The target is SMC-Scp complex subunit ScpB from a Saprospiraceae bacterium.

Target sequence: MSTLEQHIEVIIFTADSPVTSDFISEMLSQIHGSTITPQQVEDHINNIRKRYDDSNAIFDIFPIAGGFQLLTKKVYDPVITHVQSNLNKKRLSPAALETLSIVVYRQPVTKAVIESIRGVNSDYALQKLLEKGLVKIIGRSDDAGRPLLYAAGNGFLEHFGLNDLNDLPKLKEFKAPEESIGTPILEEE

Starting binder sequence: MNRKELEEMLLSLARLAFRRWSSQSSKSDDKSKFLKDFLDDLYDYFRSKQPPEFLEYIKKLYEKERQ

Backbone model:
């Protein structure tokens, strides 16, 4: 009915990757029981794109990798990048989580000590923690080569609501939770 | 220090973050967002690396504060 163009749009909308006009024409020929050509598909795609333009849609159909994909319009890339950058800014990798915990509990600590505990390189994790203010450089060791010393940053103290590092929970508290798995641990505050 | 001790440090930080997040009851999205994201990151960390009993503890902590 008026549905051929809508069927083309649905196939593109639901696809996880670009779809070719050949694939769309094949699928729709099977559904409609008549030959639908790739050129007819492309003509309909152009009509869909015009409708998106006329309605100020935030998305369009782009030719990509020999097929077609529904994506947001490029004019919105600054908004999308800003929002995604702020969301990603607050996410910590497993490496960063491990490195942070070592610095917080073992400070003052060198990169070599961090890496000996983790068993892998920690350059990138330290860089990210420094950028977020969760870790800071407080000086250099007296060891050979005078390597940098790391400590918890002011951002860590502020986020976790600590006046100083004496407020950190002691590590032996976590042996009790394992032994009391059947007991509501959260109510012991 | 061994791997178990490192994981105990991470769990200690999880409990600290949980208590701080709970006590805020805060309308400030930025401050609450960091602690929530930190707890979410630790949940994913422990889900990939830890026995089910640690996952259950973190899950209970997370679910209580999501409500």
């Amino acid at each position: 009915m008026s549905t051929l163009e809508q069927h083309i749009e649905v196939i593109i909308f639901t696809a996880d990757s670009p779809v070719t006009s050949d694939f769309i024409s094949e699928m729709l020929s099977q559904i409609h029981g008549s030959t639908i050509t790739p050129q007819q598909v492309e003509d309909h795609i152009n009509n869909i794109r015009k409708r998106y333009d006329d309605s100020n849609a935030i998305f369009d159909i782009f030719p990509i990798a020999g097929g077609f994909q529904l994506l947001t319009k490029k004019v919105y890339d600054p908004v999308i990048t800003h929002v995604q950058s702020n969301l990603n800014k607050k996410r910590l990798s497993p490496a960063a989580l491990e490195t942070l915990s070592i610095v917080v509990y073992r400070q003052p600590v060198t990169k070599a000590v961090i890496e000996s505990i983790r068993g892998v390189n920690s350059d990138y994790a330290l860089q990210k923690l420094l950028e977020k203010g969760l870790v800071k450089i407080i000086g250099r060791s007296d060891d050979a080569g005078r390597p940098l010393l790391y400590a918890a940053g002011n951002g860590f103290l502020e986020h976790f609501g600590l006046n100083d590092l004496n407020d950190l929970p002691k590590l032996k508290e976590f042996k009790a939770p394992e032994e009391s798995i059947g007991t509501p641990i959260l109510e012991e505050e | 220090m061994n791997r178990k001790e490192l994981e105990e440090m991470l769990l200690s930080l999880a409990r600290l973050a949980f208590r701080r997040w709970s006590s805020q009851s805060s309308k400030s999205d930025d401050k609450s967002k960091f602690l929530k994201d930190f707890l979410d990151d630790l949940y994913d960390y422990f889900r990939s690396k830890q026995p089910p009993e640690f996952l259950e503890y973190i899950k209970k902590l997370y679910e209580k504060e999501r409500q």

All structures and binding effects described here are computed rather than measured.

## Variant 1: Y45S

Binder Y45, in helix 2, lies against target P94 and E98 and hydrogen-bonds to E98. Serine here is expected to reduce affinity, so the starting design remains the running best. S45 touches only P94, and the binder shifts. Serine has a hydroxyl too, but probably lacks the reach to bring it to E98.

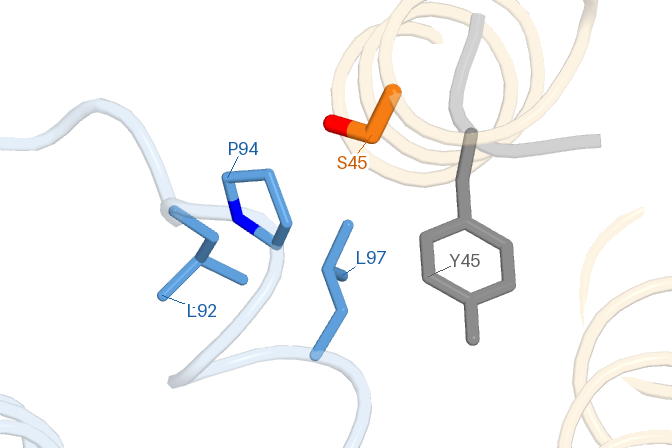
Y45S near target L92, P94 and L97, with the old binder overlaid on the new pose (old side chain gray, new one orange, target residues blue). These views use one predicted model apiece and draw its polar contacts as dashes; some don't hold up in repeat predictions, and the text doesn't count them.

## Variant 2: S12R

In helix 1, binder S12 touches target Y105 and hydrogen-bonds to it. Arginine is expected to reduce affinity and is dropped. R12 leaves Y105 for target L171 and a hydrogen bond to the K170 backbone. A small polar group apparently suits this spot better than a long, charged one.

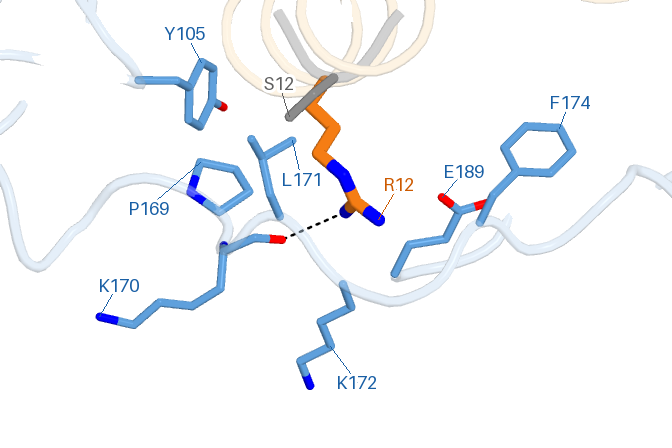
S12R with target Y105, K170, L171 and their neighbors.

## Variant 3: M9E + Y45L

Binder M9, in helix 1, nestles among target S101, Y105, R106 and L171, while binder Y45 meets P94 and E98. The pair is expected to reduce affinity sharply and is discarded. The variant cannot be placed reliably, so its contacts are unknown. Burying a charge and removing the tyrosine hydroxyl could both be costly.

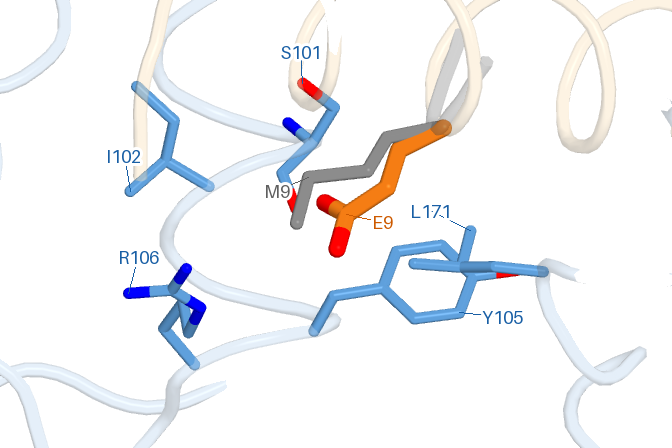
M9E overlaid on the earlier pose, among target S101, I102, Y105, R106 and L171.

## Variant 4: F34Y + L61I

Binder F34, in helix 2, contacts target L134, H159 and F160; binder L61, in helix 3, has no lasting contact. Lower affinity is expected, and neither change is kept. Y34 loses F160 and the pose shifts. The added hydroxyl may fit this largely nonpolar patch poorly, though L61I could also contribute.

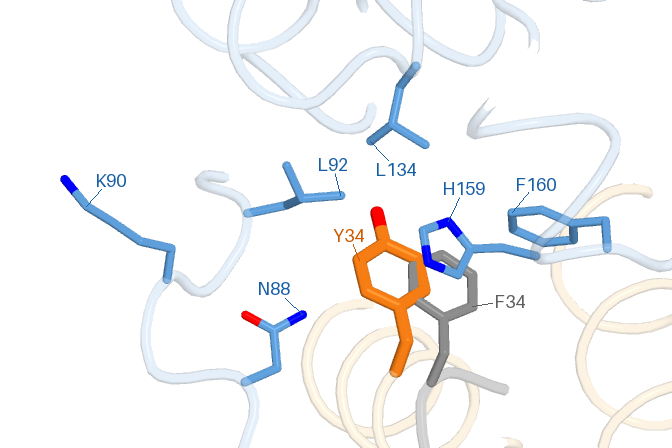
F34Y with target residues including L134, H159 and F160.

## Variant 5: F54Y

Binder F54, in helix 3, does not consistently touch the target. Predicted affinity is about the same with tyrosine, and the running best stands. The pose shifts, but Y54 also stays off the interface, which may be why the hydroxyl is tolerated.

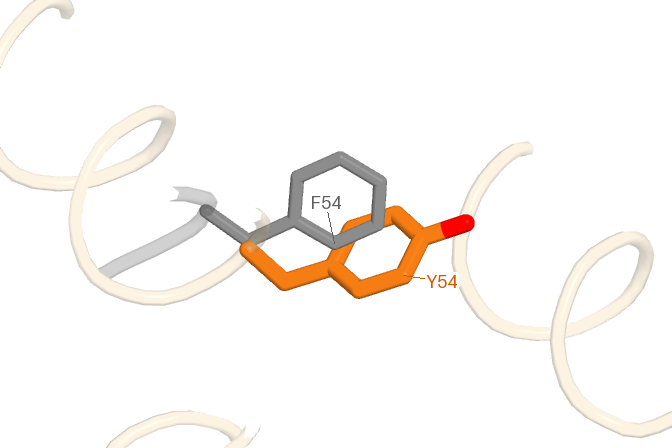
F54Y, with the old binder overlaid on the new pose and no target residue nearby.

## Variant 6: Q50G

Binder Q50 lies in the loop after helix 2, without a stable target partner. Glycine is expected to enhance affinity, and this variant becomes the running best. G50 has no partner either, and binder R15 and E53 lose target F174 and I181, respectively, so contacts do not explain the gain. Glycine's backbone freedom may ease the turn.

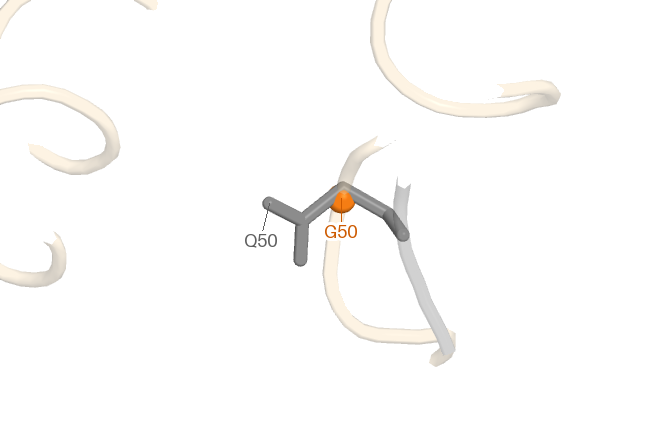
Q50G, with no target residue close enough to show.

## Variant 7: R20E

Binder R20, in helix 1, rests against target F160 and G161. Reversing its charge is expected to enhance affinity, so R20E joins Q50G in the running best. E20 keeps both contacts, and elsewhere binder E5 gains a salt bridge to target R106. The benefit may be electrostatic, although the local contacts do not show how.

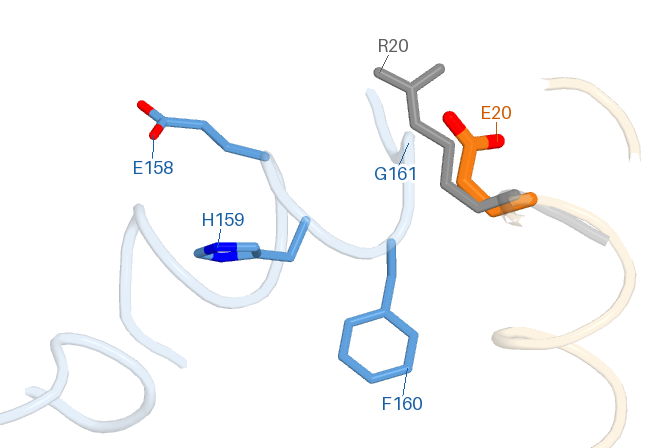
R20E beside target E158, H159, F160 and G161.

## Variant 8: R3N

Early in helix 1, binder R3 forms a salt bridge with target E98. Asparagine leaves expected affinity essentially unchanged and is not adopted. The bridge disappears, while binder M9 picks up target I102. Either the bridge contributes little or the new contact offsets its loss.

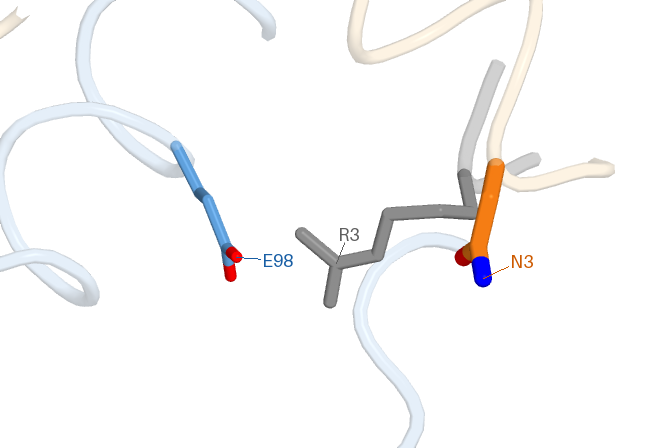
R3N with target E98.

## Variant 9: F34I

This change replaces only the binder ring that meets target L134, H159 and F160. It is expected to reduce affinity, so F34 stays. I34 retains just H159, and binder K31 gains a hydrogen bond to the target's E158 backbone. Hydrophobicity alone seems insufficient: the shorter, branched side chain does not span the patch.

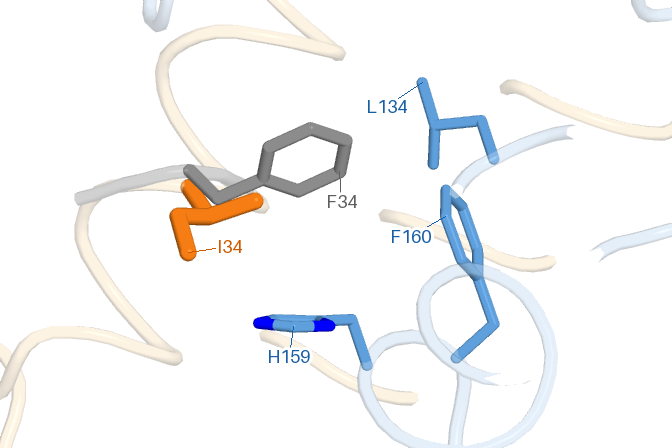
F34I facing target L134, H159 and F160.

## Variant 10: L16I + E20L

In helix 1, binder L16 touches target F160, L162 and P169, and binder E20 touches F160 and G161. Together the changes are expected to reduce affinity, and both are set aside. The binder moves: I16 loses L162, L20 loses G161, and L13 loses target F156. Altered branching at 16 or the missing charge at 20 could be responsible.

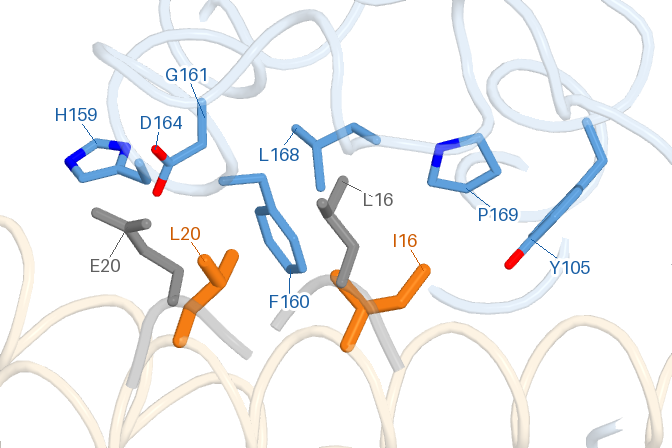
L16I + E20L with target F160, G161, P169 and surrounding residues.

## Variant 11: E8R + R15L

Also in helix 1, binder E8 grazes target L171, and binder R15 is back against target F174. The pair is expected to enhance affinity and is carried into the running best. Both R8 and L15 contact F174, and binder L13 gains target L100. Fuller coverage of the F174 ring is a plausible cause, but neither change can be credited alone.

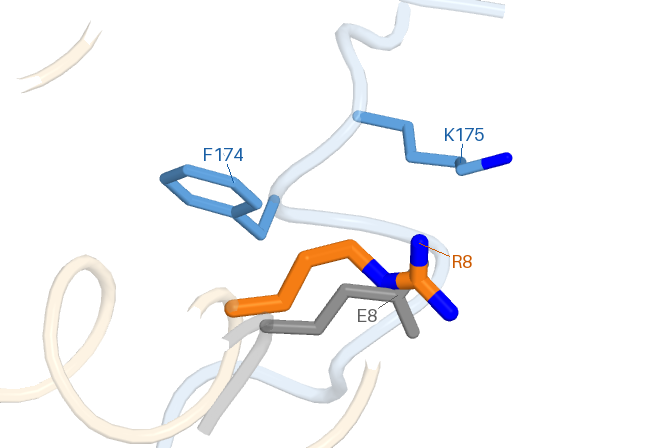
E8R near target F174 and K175.

## Variant 12: L10V

Binder L10, in helix 1, fits against target L97, E98 and S101. With valine, affinity is expected to fall, so leucine is retained. V10 reaches only E98. Target Y105 also loses its hydrogen bond with binder S12 and its contact with L13, suggesting that the shorter side chain unsettles neighboring parts of the helix.

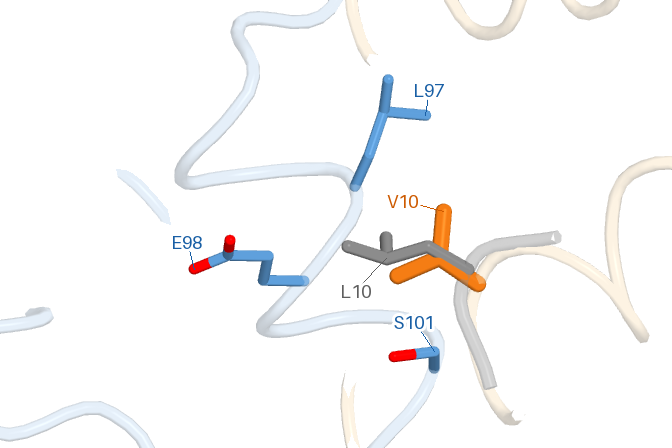
L10V against target L97, E98 and S101.

## Variant 13: D40E + Y57R

Binder D40, in helix 2, brushes target R91, and binder Y57, in helix 3, just reaches target I185. This combination is expected to reduce affinity and is not kept. E40 remains marginal, R57 has no steady partner, and binder Y45 loses a contact with target L97. Removing the ring at 57 might disturb the binder's own packing, but the cause is uncertain.

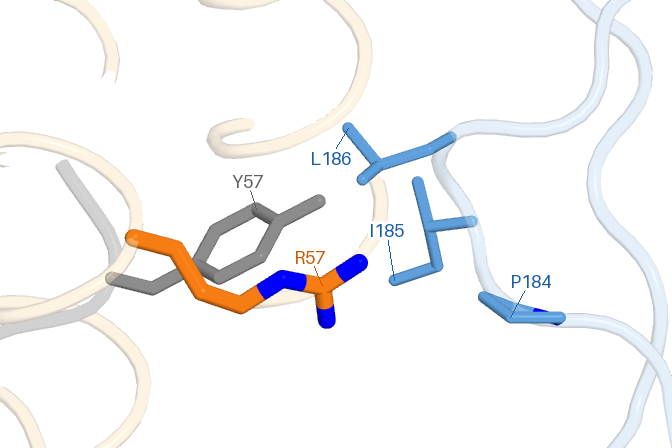
Y57R near target P184, I185 and L186.

## Variant 14: K4E

Binder K4, in helix 1, makes no persistent target contact. No appreciable change in affinity is expected with glutamate, and lysine stays. E4 is likewise unengaged, though binder S12 gains target P169. Charge here seems to matter little.

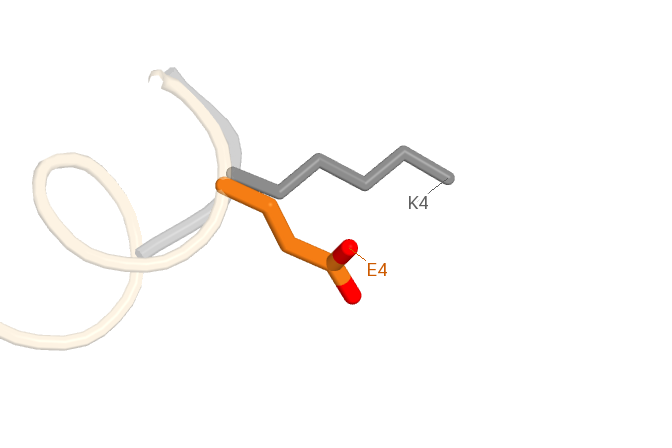
K4E, with no target residue in range.

## Variant 15: K49H

At the end of helix 2, binder K49 leans on target P94. Histidine is expected to bind about as well, leaving the running best unchanged. H49 keeps P94, while binder L13 loses target L100. Either side chain can apparently supply a surface for the proline.

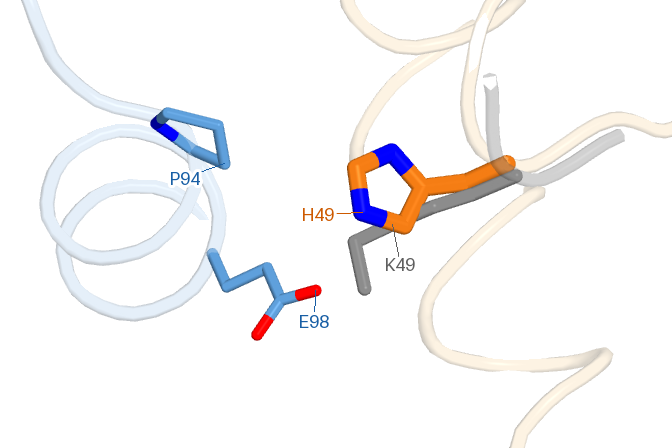
K49H with target P94 and E98.

## Variant 16: L11I + F34Y

Binder L11, in helix 1, touches target F174, and binder F34 spans L134, H159 and F160. The changes are expected to reduce affinity and are dropped. I11 keeps F174, but Y34 holds only H159, and binder S12 loses its hydrogen bond to target Y105. Every replacement of F34 loses F160, which points to that position, although tyrosine is never tested alone.

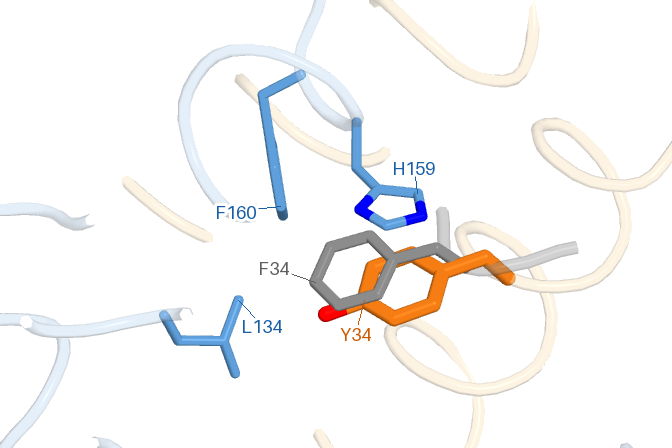
F34Y beside target L134, H159 and F160.

## What the target wants

The overall best design is variant 11, which carries E8R + R15L + R20E + Q50G and is expected to enhance affinity greatly over the start.

Final binder sequence: MNRKELERMLLSLALLAFREWSSQSSKSDDKSKFLKDFLDDLYDYFRSKGPPEFLEYIKKLYEKERQ

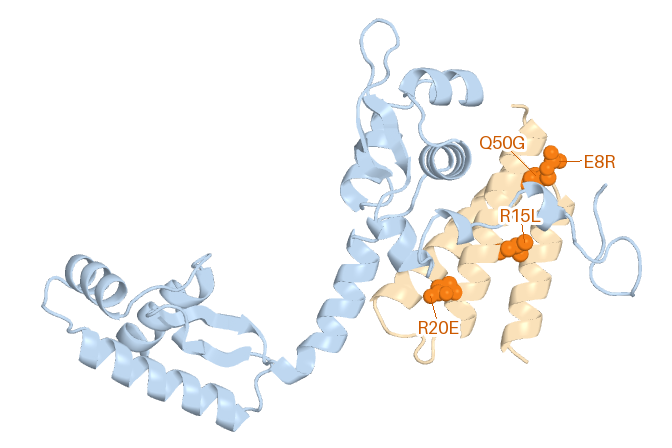
The final complex, with the target pale blue, the binder pale orange and the changed side chains as orange spheres.

The predictions favor a largely nonpolar face on binder helices 1 and 2. Binder M9, L10 and L13 cover the target stretch from L97 to Y105, joined at L97 by binder F38 and L42. Binder L16 and F34 meet the patch around target F160. Shape appears to matter, with leucine preferred at 10 and phenylalanine at 34.

Among polar contacts, the models favor a small hydroxyl at binder position 12 for target Y105, and tyrosine's long reach at 45 for target E98. Binder D37, D41 and D44 form salt bridges with target K89 or R91, though no variant tests them. Also favored in the binder are glutamate at 20, glycine at 50, and R8 with L15 against target F174.

Binder positions 3, 4, 49 and 54 tolerate the replacements tried. The predictions argue against shortening 10, 34 or 45 and against arginine at 12. Charge at 9, tyrosine at 34, isoleucine at 16 and arginine at 57 are also suspect, but each appears only alongside another change.